# Interface mutations in a minibinder designed against a DUF3833 family protein

The target was a DUF3833 family protein from Nitrobacteraceae.

Target sequence: MLESLVGGLLKRATITAHGELDADTDTVFFTETYTFDDGHSDTLRWTIHKVAEGQYTGHENRLEGEATGEQAGCAFHWKYTRDTPQGDGKSFKLNFDYWFYGIDNKVCIVRGSAGRAGIPFATAHVTYRKFP

Starting binder sequence: GEDYEAIFDMEPAPASKEVMRIYLRLVFEDNGSDRGIASAKNLIAYYEAKGDKKLLKAAKEILPELQRAKAAE

The predicted pose of the binder on its target:
């Protein structure tokens, strides 16, 4: 509820996700499902291609254009614009600019921003843990 | 394949009053004047609870700007 009224930039969710690497094609399939505090869910089914050394593109069905990624040492920079569902039947185009940091073989931290029309407004914090 | 769980948390953190105004004007114009006004009221409640006096003051100043803009429609 509050999320929709702030234009989609105040959100809390739990995520379950699954990743697969197809080494033959340098392709990662990454599916993640957000379950938000208001009870709606959102599933992103990523197909991520390595297009050059340290450079990646990605697709899923709600993107405006394509997502782009850059490996920078132990960090991965991932950017996209997505028509993001709000749980009330409406959606907003949000710009996401995320940095992924691998902490160890089980933990990855994400820090980033989200906004609209190219103007960052919100900060995002995600901690992924590999499920035993 | 690998399975993951995560906690996702996103919150409004505009760098300035002007950034807040631009964002709320975008909501007002794109999603409707009522949604823009409601968003400003929600930011007031959020920053009041958080104790962020600077951003609270900014949201309280922008709300009547949006209310006047709606009245002029």

All structures described here were predicted, and all outcomes were computed by scoring their interfaces, not measured.

## The N-terminal strand

The first variant, with tryptophan in place of binder Glu5, was far inferior by the score to its parent, the starting design. Glu5 had formed a backbone hydrogen bond with target Arg129 and rested against target Phe131. The variant could not be placed reliably on the target, so poor accommodation of the bulky indole remained a conjecture.

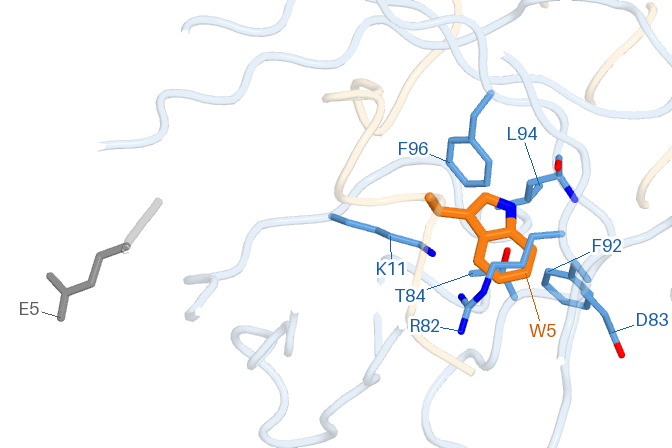
Tryptophan (orange) in place of binder Glu5 (gray), overlaid on the parent's pose, with target residues including Lys11, Arg82 and Phe92 in blue. Only one of the repeated predictions is pictured each time, with dashes for its possible hydrogen bonds; only those that persist from model to model count as bonds in the text.

Arginine in place of Ala6, together with phenylalanine in place of Tyr46 in the binder's second helix, also scored far below the parent. Ala6 had lain against target Ile15 and Tyr128, and Tyr46 against target Leu10. A long, charged side chain might have suited the nonpolar surroundings of Ala6 poorly, but no dependable complex emerged and the two effects could not be separated.

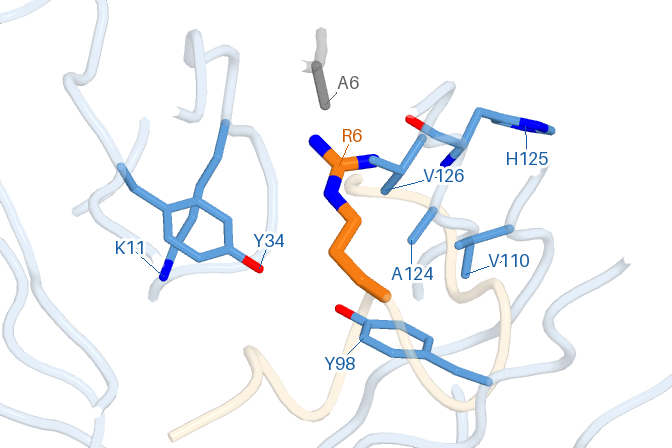
Arginine in place of binder Ala6, overlaid on the parent's pose, with target Tyr34, Tyr98 and Val126.

With phenylalanine in place of Tyr4 and leucine in place of Met10, both in the strand, the binder was again far inferior. Tyr4 had contacted target Ala17, Phe30, Arg129 and Lys130, while Met10 had occupied a hydrophobic site formed by target Leu9, Phe96, Ala114 and Ala122. Branched leucine may have fitted less easily than flexible methionine, although the prediction was too uncertain to show new contacts.

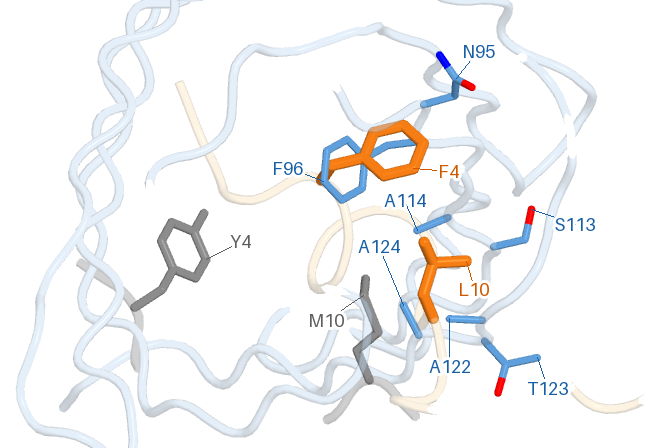
Leucine in place of binder Met10 and phenylalanine in place of Tyr4, overlaid on the parent's pose, with target Phe96, Ala114 and Ala122.

Phenylalanine in place of Ala6 and methionine in place of Ile7 likewise lowered the score greatly. These binder residues had paired through their backbones with target Ile15 and Thr127, respectively. The variant had no trustworthy placement, and its resemblance to the arginine result suggested, without establishing it, that position 6 had little room.

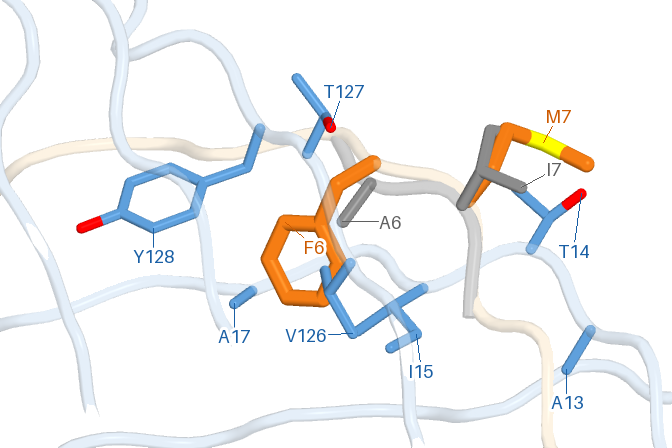
Phenylalanine in place of binder Ala6 and methionine in place of Ile7, with target Ile15, Thr127 and Tyr128.

## The helices and the target's N-terminal loop

A variant combining phenylalanine in place of Tyr4 with glutamine in place of Asn42, in the second helix, was superior by the score. Phe4 retained the tyrosine's contacts, which suggested that the hydroxyl was dispensable and cast suspicion on Leu10 in the earlier pairing. Whereas Asn42 had touched target Leu2 and Leu5, the longer Gln42 lay against target Leu5 and Val6 and hydrogen-bonded to the Val6 backbone. That extra reach may have helped, but neither mutation was tested alone. Both were carried into the new parent.

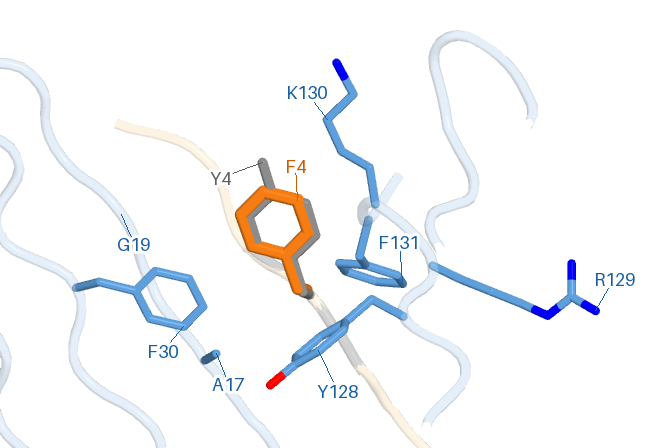
Phenylalanine in place of binder Tyr4, with target Ala17, Phe30, Arg129 and Lys130.

Phenylalanine in place of Tyr23, in the first helix, proved superior to that parent and was also retained. The tyrosine had hydrogen-bonded to the backbone of target Val6 and Gly7 while contacting target Val6, Leu9, Arg116 and Phe121. Phe23 instead settled among target Leu2, Leu5, Val6 and Leu9. Binder Leu26 gained contact with target Phe92 and Arg116, although binder Asn31 lost its hydrogen bond to that arginine. Nonpolar packing apparently outweighed the hydrogen bonds given up.

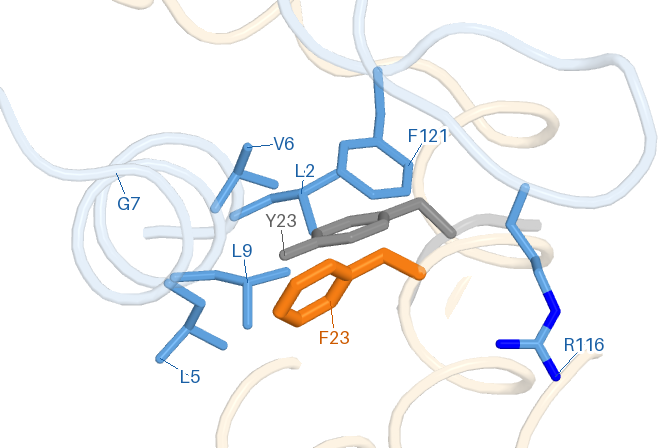
Phenylalanine in place of binder Tyr23, with target Leu2, Leu5, Val6, Gly7 and Leu9.

## The paired strands and the adjoining loop

Tryptophan in place of Glu5, repeated on this parent, was far inferior by the score. The glutamate had still contacted target Arg129 and Phe131, and its replacement again left the binder without a reliable position. The intervening mutations had not made tryptophan tolerable there.

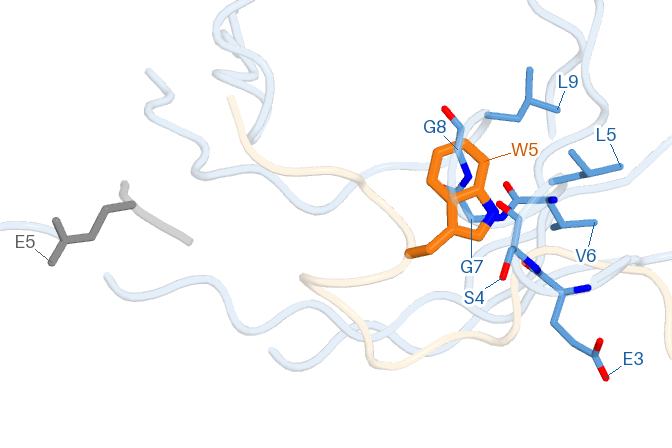
Tryptophan in place of binder Glu5, overlaid on the parent's pose, with target residues Glu3 to Leu9.

Leucine in place of Ile7 with tyrosine in place of Phe8 produced a large drop in the score. Leu7 made a backbone hydrogen bond to target Thr127, which Ile7 had only grazed in this parent. Tyr8 preserved the ring's contacts with target Ala13, Ile15, Tyr34 and Val126, reached target Ala124 and hydrogen-bonded to target Tyr98. Binder Asp30 lost contact with target Phe92, but these mostly favorable-looking changes did not explain the result.

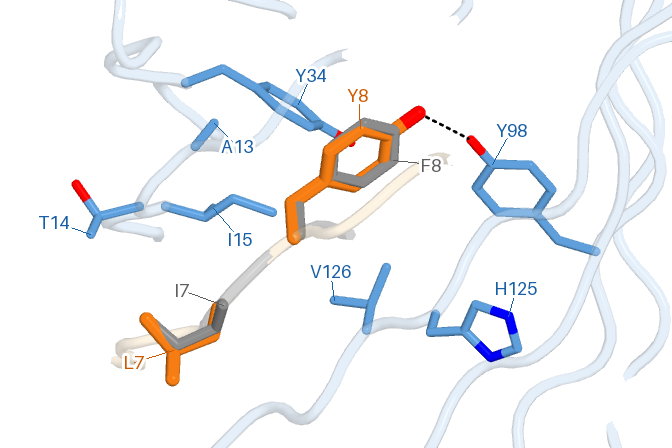
Tyrosine in place of binder Phe8 and leucine in place of Ile7, with target Ile15, Tyr34, Tyr98 and Val126.

At the binder's N-terminus, aspartate in place of Gly1 was far inferior to the parent. The glycine backbone had hydrogen-bonded to target Glu20, so the new carboxylate may have been repelled by that acidic residue. No credible complex was available to check this inference.

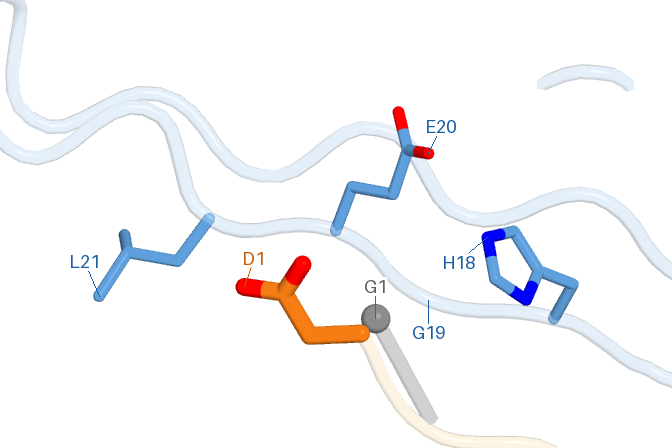
Aspartate in place of binder Gly1, with target His18, Gly19 and Glu20.

Tyrosine in place of Phe8, now accompanied by phenylalanine in place of Pro14 in the loop after the strand, was superior by the score. Tyr8 again kept the ring's contacts and hydrogen-bonded to target Tyr98, while also touching target Lys11 and Ala124. Pro14 had only brushed target Glu3, whereas Phe14 lay against target Leu9 and Phe121, and binder Met10 gained contact with target Phe96. Because Tyr8 had also appeared in a far inferior variant, its hydrogen bond was no guarantee of improvement, and the hydrophobic packing of Phe14 plausibly contributed. This double mutant became the parent.

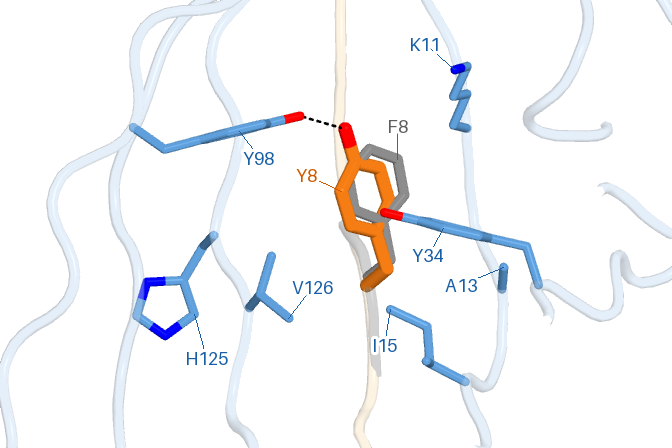
Tyrosine in place of binder Phe8, with target Lys11, Ile15, Tyr34 and Tyr98.

## Hydrophobic positions in the strand and first helix

Asparagine in place of Asp3 with histidine in place of Met10 gave a far inferior variant. Asn3 preserved the contacts with target His18 and Phe131. His10 hydrogen-bonded to the backbone of target Gly8 and Leu9 but lost methionine's packing against target Phe96 and Ala114. The hydrogen bonds from binder Gly1 to target Glu20 and from binder Tyr8 to target Tyr98 also disappeared. A polar ring in a hydrophobic site seemed the likelier cause, though it was not isolated.

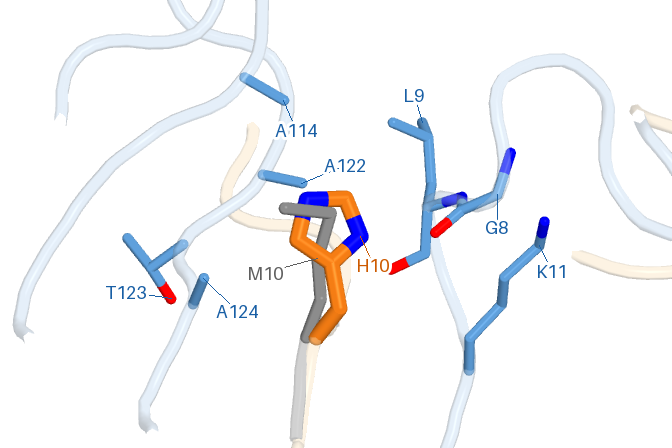
Histidine in place of binder Met10, with target Gly8, Leu9, Ala114 and Ala122.

The score also fell steeply with tryptophan in place of Met10 and histidine in place of Ser39, in the second helix. Trp10 added packing against target Lys11, Ser113 and Thr123 but gave up target Leu9. His39 met target Leu5, where serine had scarcely reached the target. Meanwhile, binder Gly1 and Ile7 lost their hydrogen bonds to the target, and binder Phe14 parted from target Leu9. The indole may have made room for itself at the expense of other contacts, but an effect of His39 could not be excluded.

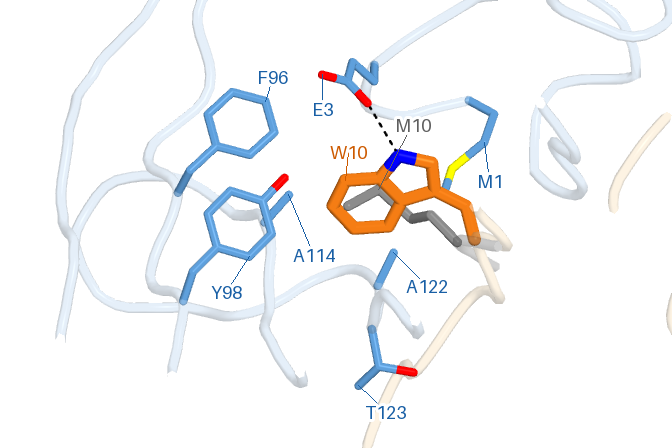
Tryptophan in place of binder Met10, with target Phe96, Tyr98, Ala114 and Thr123.

Glutamine in place of Phe23 was, by the score, far inferior. In this parent the ring had contacted target Val6, Leu9, Phe92 and Phe121. Gln23 kept only Phe121 among these and hydrogen-bonded to the backbone of target Arg116 and Ile119, while binder Val19 and Ile22 lost hydrophobic contacts. As with tyrosine at this position, hydrogen bonds seemed a poor exchange for a wholly nonpolar side chain.

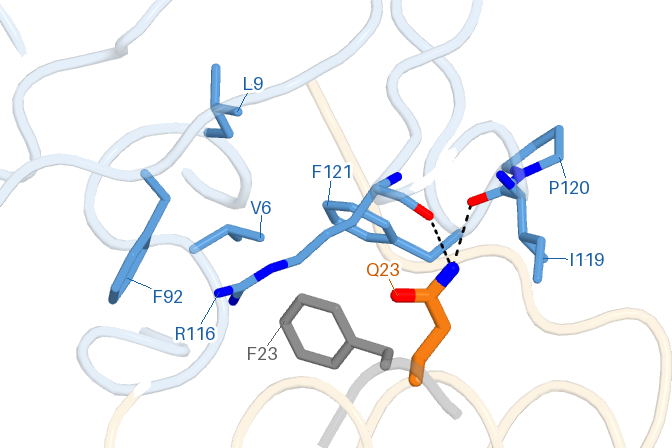
Glutamine in place of binder Phe23, with target Phe92, Arg116, Ile119 and Phe121.

Phenylalanine in place of Met10, as a single mutation, was inferior to the parent. The ring retained methionine's contacts and added packing against target Lys11 and Thr123, yet binder Tyr8 lost its hydrogen bond to target Tyr98. Together with the variants containing leucine, histidine and tryptophan, this suggested that the site preferred a slender, flexible, nonpolar side chain.

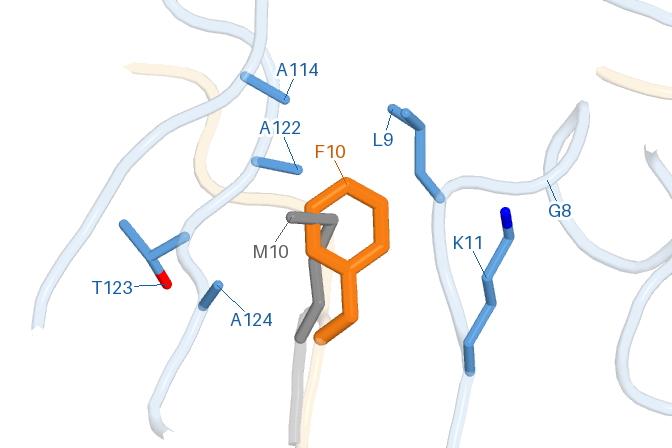
Phenylalanine in place of binder Met10, with target Leu9, Lys11, Ala114 and Ala124.

Leucine in place of Tyr8 left the design far inferior by the score. Leu8 still touched target Ala13, Tyr34, Ala124 and Val126, but no longer reached target Lys11 or Ile15 and could not hydrogen-bond to target Tyr98. Binder Ile7 lost its backbone pairing, and binder Met10 lost contact with target Phe96 and Ala114. An aromatic ring probably both filled this site and steadied the neighboring strand.

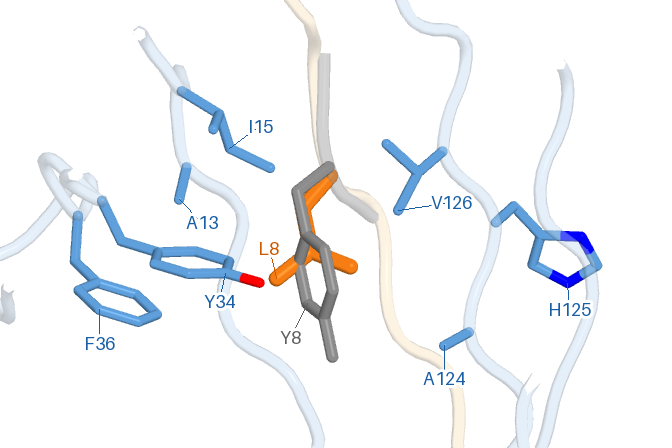
Leucine in place of binder Tyr8, with target Ala13, Ile15, Tyr34 and Val126.

Serine in place of Ile7 was about level with the parent and was not carried forward. Both residues made the same backbone hydrogen bond to target Thr127, suggesting that this position contributed mainly through its main chain. That tolerance left the earlier variant with Leu7 unexplained.

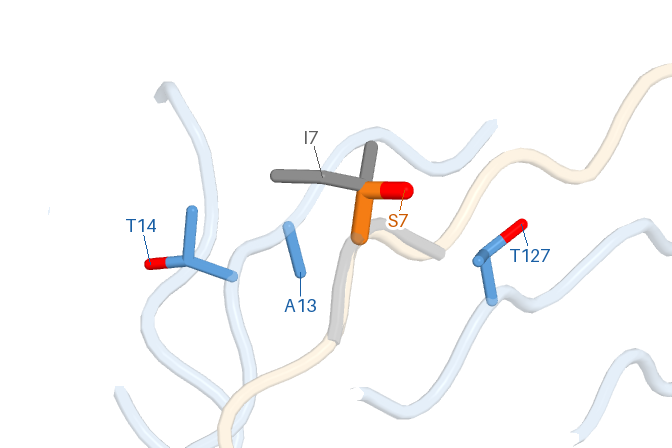
Serine in place of binder Ile7, with target Ala13, Thr14 and Thr127.

## The interface as a whole

The best design carried phenylalanine in place of Tyr4, Pro14 and Tyr23, tyrosine in place of Phe8, and glutamine in place of Asn42. It was far superior to the starting design by the score, and its interface was predicted with confidence.

Final binder sequence: GEDFEAIYDMEPAFASKEVMRIFLRLVFEDNGSDRGIASAKQLIAYYEAKGDKKLLKAAKEILPELQRAKAAE

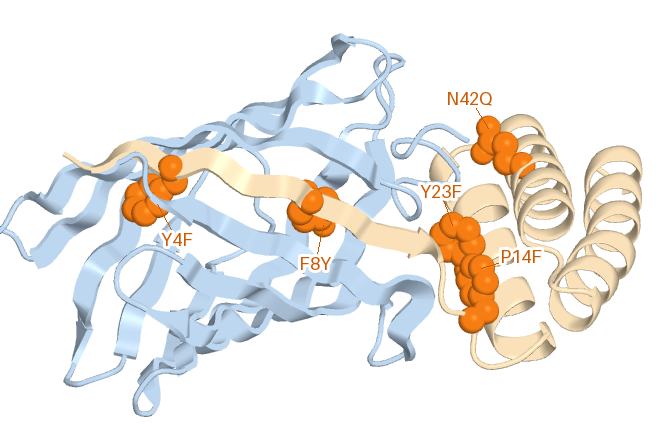
The whole final complex, with the target in pale blue, the binder in pale orange and side chains differing from the start as orange spheres.

The predictions favored a binder strand paired through its backbone with target strands on both sides. Its preferred anchors were an aromatic ring at position 4 against target Phe30, another at position 8 near target Tyr34 and Tyr98, and methionine at position 10 beside target Phe96 and Ala114. Beyond the strand, they favored phenylalanine at position 23 against target Leu9 and Phe121. Phe14 on the same patch and Gln42 beside target Val6 also belonged to the preferred design, although each had entered with another mutation.

The predictions disfavored aspartate at binder position 1, tryptophan at 5, leucine at 8, phenylalanine at 10 and polar groups at 23. Less directly, the paired mutations argued against large residues at 6 and the other replacements tried for Met10. Position 7 tolerated serine. Added contacts were not enough on their own, particularly when they displaced existing hydrophobic packing or hydrogen bonds along the strand.